The EIIB subunit of a PTS transporter from Klebsiella pneumoniae poses a problem of mixed chemistry. The site spans helix, strand and loop, and its aliphatic and aromatic side chains lie among acids, lysines and asparagines. An antibody must cover the nonpolar surface while leaving the polar groups either hydrated or suitably paired.

Target sequence: MNYNEIAEKIIHEVGGAKNIDNVYNCMTRLRFELKNESLANDEKIKSISGVTGIVRQGGAVSINHW

Starting antibody Fv: VH: EVQLVESGGGLVQPGGSLRLSCAASGFTLSDYRMHWVRQAPGKGLEWVASINTGEGSTYYADSVKGRFTISADTSKNTAYLQMNSLRAEDTAVYYCARDRNGGTVLGLTVLAYWGQGTLVTVSS VL: DIQMTQSPSSLSASVGDRVTITCRASQSELVNVAWYQQKPGKAPKLLIYSDDRLQSGVPSRFSGSRSGTDFTLTISSLQPEDFATYYCQQSHFLSPLVTFGQGTKVEIK

Predicted starting complex, target first:
Amino acid sequence: MNYNEIAEKIIHEVGGAKNIDNVYNCMTRLRFELKNESLANDEKIKSISGVTGIVRQGGAVSINHW
Amino acid sequence: EVQLVESGGGLVQPGGSLRLSCAASGFTLSDYRMHWVRQAPGKGLEWVASINTGEGSTYYADSVKGRFTISADTSKNTAYLQMNSLRAEDTAVYYCARDRNGGTVLGLTVLAYWGQGTLVTVSS
Amino acid sequence: DIQMTQSPSSLSASVGDRVTITCRASQSELVNVAWYQQKPGKAPKLLIYSDDRLQSGVPSRFSGSRSGTDFTLTISSLQPEDFATYYCQQSHFLSPLVTFGQGTKVEIK
């Protein structure tokens, strides 16, 4: 699965562009600053192929991928 | 305080070349993406090029692809736009700009800091 | 290729008026919008980012919103210093390309 397909699914499951204030890549992690963190569904995000984990820390939702 | 100062504009004949410089202060260039945006006289804003100074990735508008090259020298904290094969339609004020936040790698662009621009005139 | 349609191209208004400027994007899920103000002879100034977030130092009379593919800049009570040209700018999360709207000139009535 290519990176763009995984990223698109992740963006959808964190609430889409309307819910994203910032996103950046730290190594193998996408870190999202969201308007409403409750719109990010941990179980749906974890089920995306290529996602290895999800961490909620420091006011951001971080999604690990490989 | 973040400051961006463009230089290198001037009058050049069609087919000629110029190199624009964007001297940055108040931040480390390698932490941010840098952009060039131009504005022809009496016209709107047009994005020209971007560089991710950390990764070295470069991106260009179709109108300049193959003719312009964006680059950065982190030791001088300066970004550059090399413009070759210049055409009359390249006549514009050229601004350099920095993203609002560092570390952004997806295509989210928010231009929070701008220089005052340098004028390039391409005329016979 | 991503297109932005900005309207109106110009408008006349009086101090104290509510002013609304709209940009339409080709899609909504993977894009967001920033808004800029530009006065003659000056560089553009960021007003709004991420559709509705106010940049630091920008007066609270400026606000942004989105509805589907329509993105709106509102000035709740126009001030003399607000007569300028306004640009929207679209970003796509999966594309490095940047697109500006055509601009809206706000003039004194």

Nothing here is measured in the laboratory; structures and binding effects alike are computed predictions. The prefixes H: and L: mark the antibody's heavy and light chains, and unprefixed residues belong to the target. Numbering is sequential along each chain and follows no antibody convention. Each round alters the working design, the best so far, and is compared with it.

## Round 1: H:T104

The change H:T104->G, in CDR-H3, is predicted to be tolerated. Threonine only grazes N22, V23 and Y24, whereas glycine forms a main-chain hydrogen bond with the backbone of N25. The new bond brings no net benefit, and threonine stays.

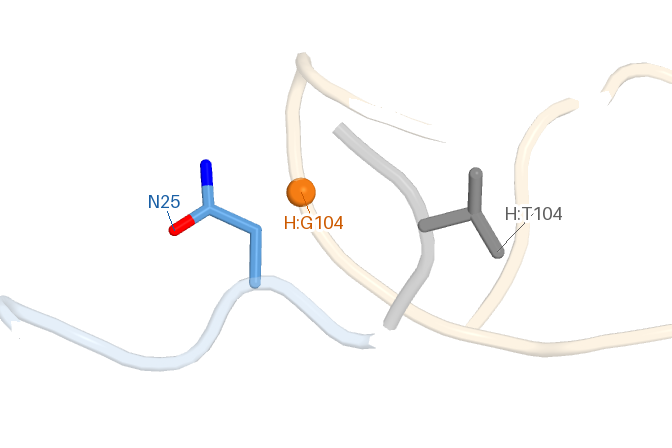
H:T104->G beside N25, with the old binder laid onto the new pose; the old side chain is gray, the new residue orange and the target blue. Dashes in these pictures mark polar contacts in a single prediction; the text follows the consensus of the predictions, so the two can differ.

## Round 2: H:T104 and L:L30

With H:T104->M and the CDR-L1 change L:L30->S, the modelled interaction gets much weaker, and the pair is dropped. The variant cannot be placed reliably, so its contacts are unknown. The leucine rests against the helical residues E8 and I11, and a small, polar serine probably cannot cover them, although the methionine may also contribute.

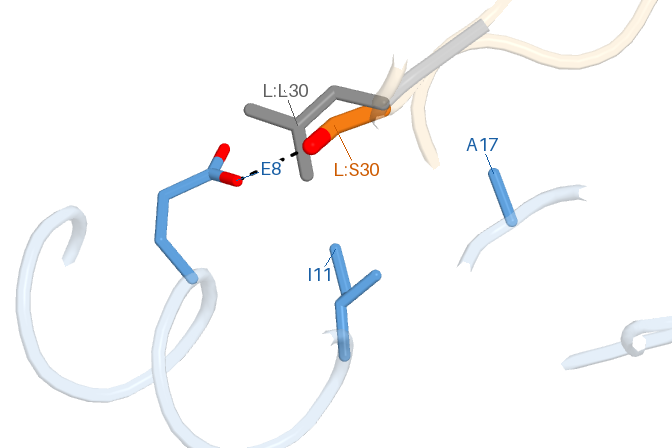
L:L30->S with target residues E8, I11 and A17.

## Round 3: H:V105, L:L30 and L:L94

Together, H:V105->F in CDR-H3, L:L30->Y in CDR-L1 and L:L94->V in CDR-L3 are predicted to be advantageous. Where H:V105 lies against polar N25, phenylalanine reaches the target's L30 and W66, natural partners for an aromatic ring. Tyrosine preserves the packing against E8 and I11, and L:V94 adds A7 to the existing contact with E8. Elsewhere, H:R100 gains a hydrogen bond to N22.

Broader nonpolar burial is a plausible explanation, but no single change can take the credit. All three enter the working design.

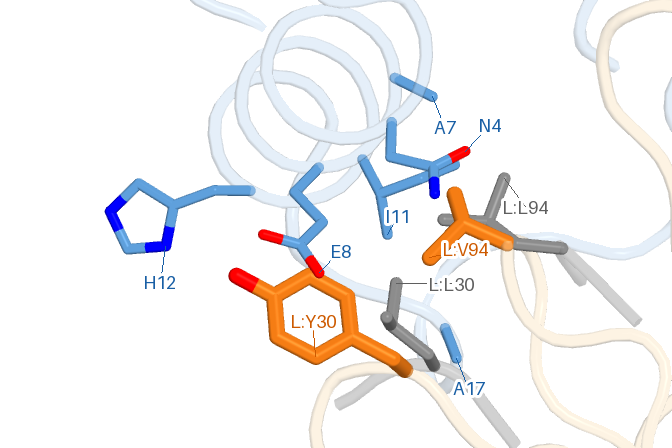
L:L30->Y and L:L94->V near A7, E8 and I11.

## Round 4: H:F105 and L:Y30

When H:F105->L accompanies L:Y30->T, the modelled interaction gets weaker. Leucine gives up the target's L30 and W66 and merely brushes N25. Threonine trades packing on E8 and I11 for glancing contact with I11 and A17. Both smaller side chains appear to fall short of their nonpolar partners, and both rings are retained.

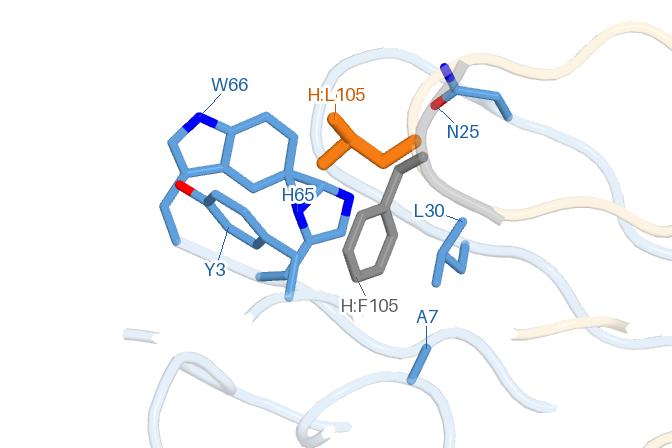
H:F105->L among target residues N25, L30, H65 and W66.

## Round 5: H:G54

In CDR-H2, H:G54->D leaves the modelled interaction essentially unchanged. Neither residue makes lasting contact with the target, which may be why the added charge matters little. H:L106 picks up packing against V23 without evident benefit, and the change is not adopted.

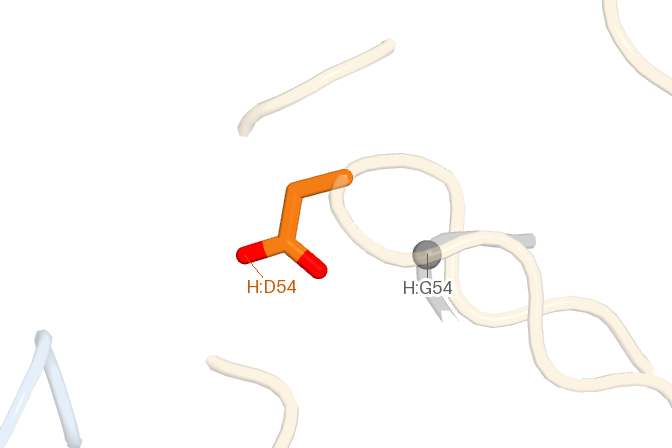
H:G54->D, with no target residue near enough to draw.

## Round 6: L:E29 and L:Y30

The CDR-L1 pair L:E29->I and L:Y30->L is predicted to be severely damaging and is discarded. No dependable bound arrangement emerges. In the working design, L:E29 packs against H12 and hydrogen-bonds to it, while its backbone pairs with that of A17. Isoleucine has no polar side-chain group to offer the histidine. Since leucine already covers E8 and I11 in the starting design, losing the glutamate is the likelier cause.

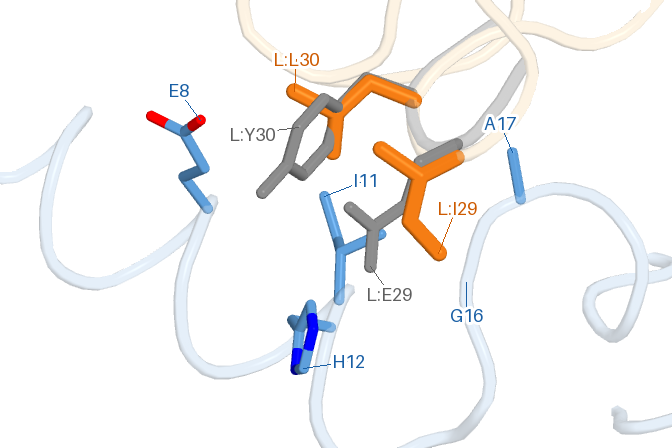
L:E29->I and L:Y30->L beside E8, I11, H12 and A17.

## Round 7: L:E29 and L:V31

Combining L:E29->Q with L:V31->L in the same loop makes the modelled interaction far weaker, and neither is kept. The variant's position on the target is uncertain. Glutamine retains glutamate's size and can still form hydrogen bonds, so the charge beside H12 may matter. Alternatively, a larger residue in place of L:V31, which only skims A17, may disturb the loop.

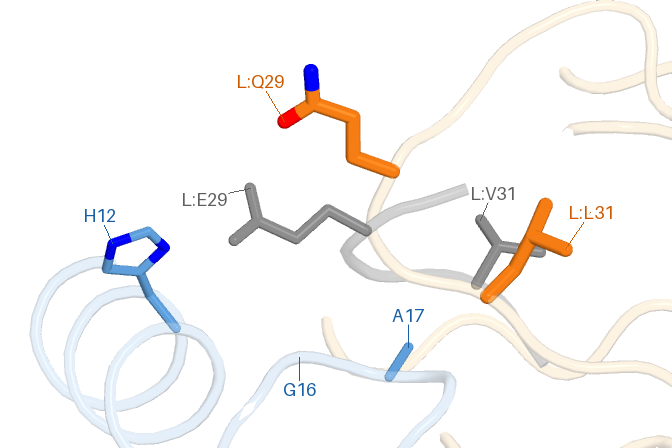
L:E29->Q and L:V31->L near H12, G16 and A17.

## Round 8: L:Y30, L:D52 and L:F93

The set L:Y30->N, L:D52->G and L:F93->D, spanning all the light-chain CDRs, is predicted to be highly damaging. The new complex cannot be modelled with confidence, but the old contacts suggest why. L:Y30 covers E8 and I11, L:D52 forms a salt bridge with K35, and L:F93 sits among I11, A17, I20 and V23. Burying an aspartate in that nonpolar patch should be especially costly, though its effect is not isolated. The working design stands.

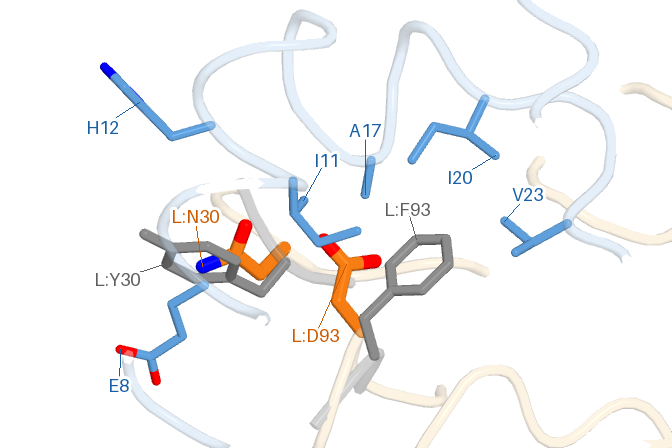
L:F93->D and L:Y30->N near E8, I11, A17, I20 and V23, with the variant laid onto the earlier design's pose.

## Round 9: H:D31

The CDR-H1 change H:D31->S is predicted to be tolerated. Neither aspartate nor serine engages the target consistently, so the charge seems unimportant to the interface. With nothing gained, aspartate remains.

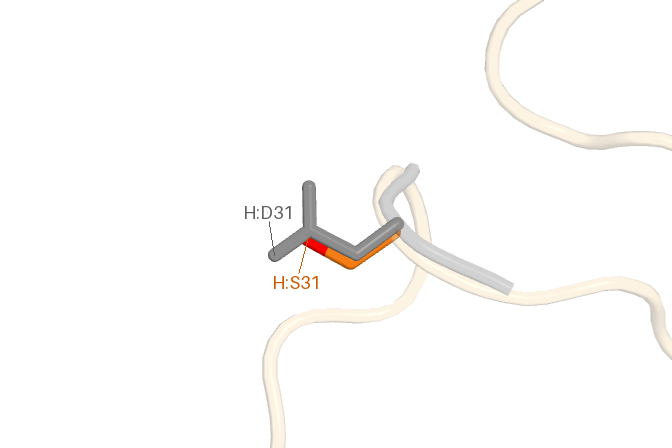
H:D31->S, with the old binder laid onto the new pose and no target residue close enough to show.

## Round 10: H:T104, H:L106 and L:V94

After H:T104->M, H:L106->F and L:V94->I, the modelled interaction is about as strong as before. Methionine, like threonine, hardly meets N25. H:F106 packs against A7 and the target's L30, where leucine only grazes A7 and V23, and L:I94 adds N4 to A7 and E8. However, H:F105 loses W66, so gains and losses may cancel. The set is not carried forward, but its tolerance of methionine points to serine as the main problem in round 2.

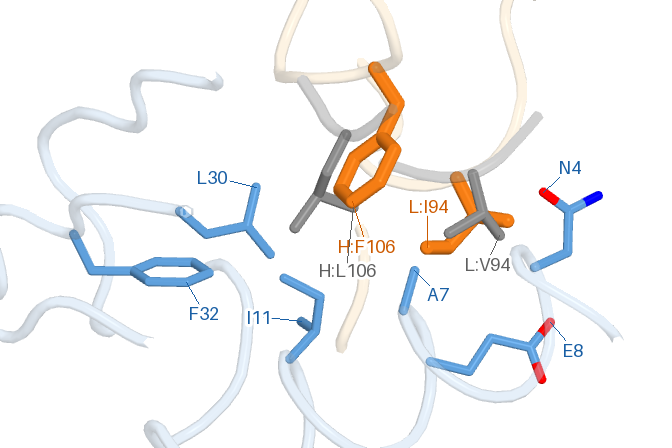
L:V94->I and H:L106->F with target residues N4, A7, E8 and L30.

## Round 11: H:T104 and L:S95

Pairing H:T104->G with L:S95->H in CDR-L3 makes the modelled interaction stronger. Glycine stays in marginal contact with N25, while histidine lightly touches N4 and E8, where serine has no persistent partner. Their neighbours gain more: H:L106 forms a backbone hydrogen bond to N25, and L:V94 packs against N4.

Glycine may let CDR-H3 settle against the strand. Because it is neutral alone in round 1, the benefit probably depends on the histidine or on the changes from round 3. Both changes join the working design.

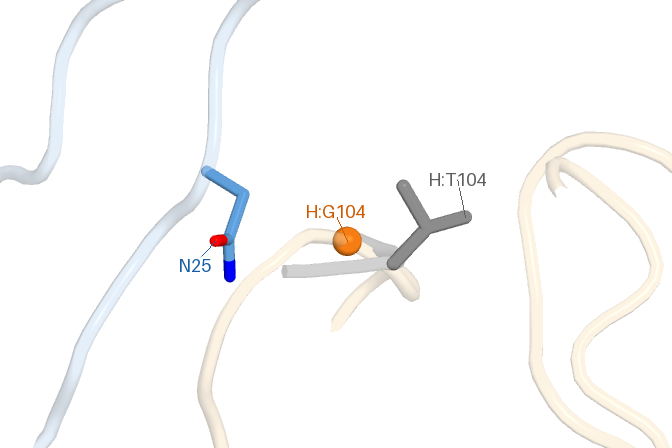
H:T104->G next to N25.

## Round 12: H:L108

On its own, H:L108->A in CDR-H3 is predicted to be advantageous, and it is kept. Neither side chain has a steady target partner. H:L106 gains packing against V23, while L:N32 loses its packing and hydrogen bond with A17. These contacts do not clearly explain the result; a smaller residue may help indirectly, by letting the loop adjust.

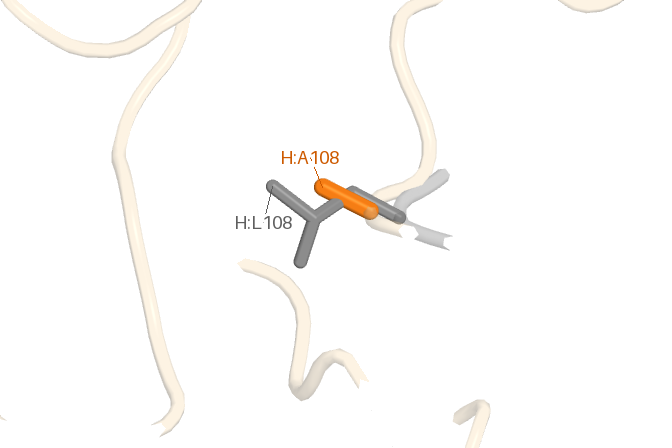
H:L108->A, with no target residue within drawing range.

## Round 13: H:D31

Repeated in the current working design, H:D31->S has no appreciable effect on the modelled interaction. The position still lacks stable target contact with either residue, and the change is again left out.

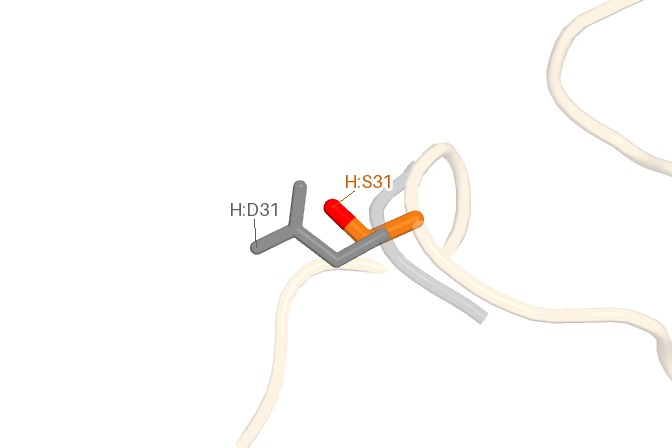
H:D31->S, with no target residue near enough to appear.

## Round 14: H:D31, H:G54 and L:R53

The combination of H:D31->S, H:G54->D and the CDR-L2 change L:R53->N is predicted to be tolerated but is not retained. The heavy-chain positions remain disengaged. Arginine packs against D21 and forms a salt bridge with it, yet also lies near the positive K35. Asparagine scarcely reaches either, and L:S50 loses its backbone hydrogen bond to K35. Relief of charge repulsion may offset the lost bonds.

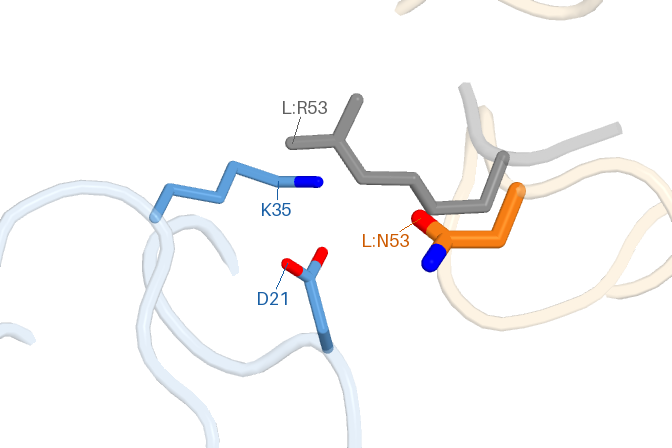
L:R53->N beside D21 and K35.

## Round 15: L:E29 and L:R53

With L:E29->D and L:R53->E, the modelled interaction becomes much weaker, and the pair is rejected. There is no trustworthy model of the new contacts. Aspartate keeps the charge but may be too short to reach H12. Glutamate in place of L:R53 could repel D21, which already has L:D52 nearby. Either change, or both, could be responsible.

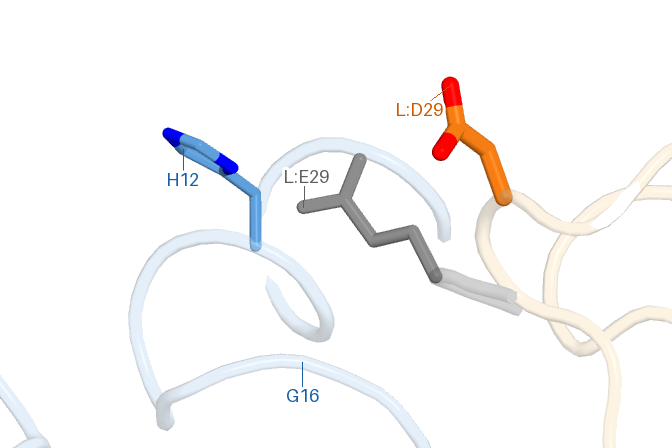
L:E29->D near H12 and G16.

## Round 16: H:R100, H:G104 and H:L106

Within CDR-H3, H:R100->K, H:G104->A and H:L106->Q are together predicted to be very damaging. Lysine loses the hydrogen bond to N22, while alanine, like glycine, only brushes N25. By now H:L106 nestles among the target's A7, I11, V23, L30 and F32 and makes a backbone hydrogen bond to N25; glutamine keeps only a faint contact with V23. H:F105 also exchanges W66 for V23. A polar amide's poor fit to this hydrophobic cluster is a likely contributor, though the changes are not separated. None is adopted.

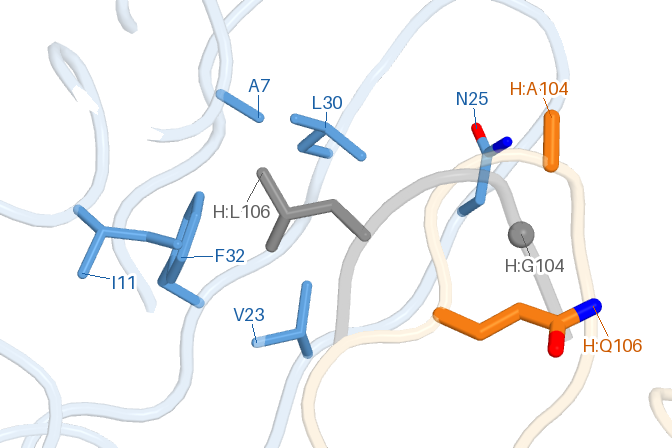
H:L106->Q and H:G104->A with target residues A7, I11, V23, N25, L30 and F32.

## The resulting design

The best design overall comes from round 12, and its modelled interaction is far stronger than that of the starting Fv. It carries H:T104->G, H:V105->F, H:L108->A, L:L30->Y, L:L94->V and L:S95->H.

Final sequence: VH: EVQLVESGGGLVQPGGSLRLSCAASGFTLSDYRMHWVRQAPGKGLEWVASINTGEGSTYYADSVKGRFTISADTSKNTAYLQMNSLRAEDTAVYYCARDRNGGGFLGATVLAYWGQGTLVTVSS VL: DIQMTQSPSSLSASVGDRVTITCRASQSEYVNVAWYQQKPGKAPKLLIYSDDRLQSGVPSRFSGSRSGTDFTLTISSLQPEDFATYYCQQSHFVHPLVTFGQGTKVEIK

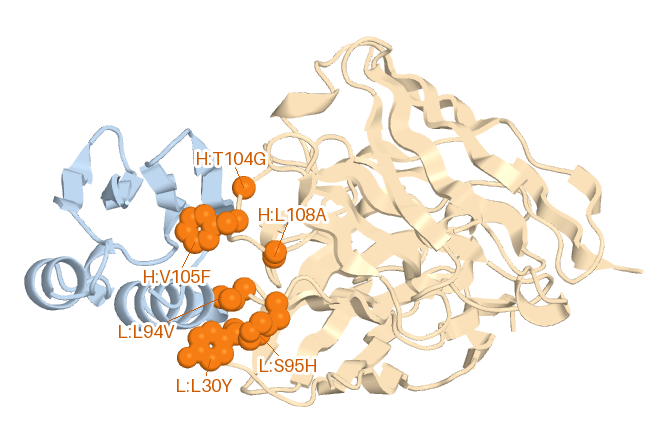
The whole final complex, with the target pale blue, the binder pale orange and side chains that differ from the start as orange spheres.

The predictions favor a binder that covers the target's nonpolar surface with large hydrophobic side chains: H:F105 against L30 and W66, H:L106 between helix and strands, L:F93 among I11, A17, I20 and V23, and L:Y30 over E8 and I11. A branched aliphatic residue suits position L:94. In CDR-H3, alanine is favored at H:108, as is glycine at H:104 in company with L:H95.

Around this core, the predictions favor keeping L:E29 at H12, H:R100 at N22 and L:D52 at K35, although each is altered only alongside other changes. The L:R53 salt bridge appears dispensable, and the changes tried at H:31 and H:54 offer nothing. The models argue against small or strongly polar replacements in the hydrophobic core, substitution of L:E29 even by close relatives, and possibly further negative charge beside D21.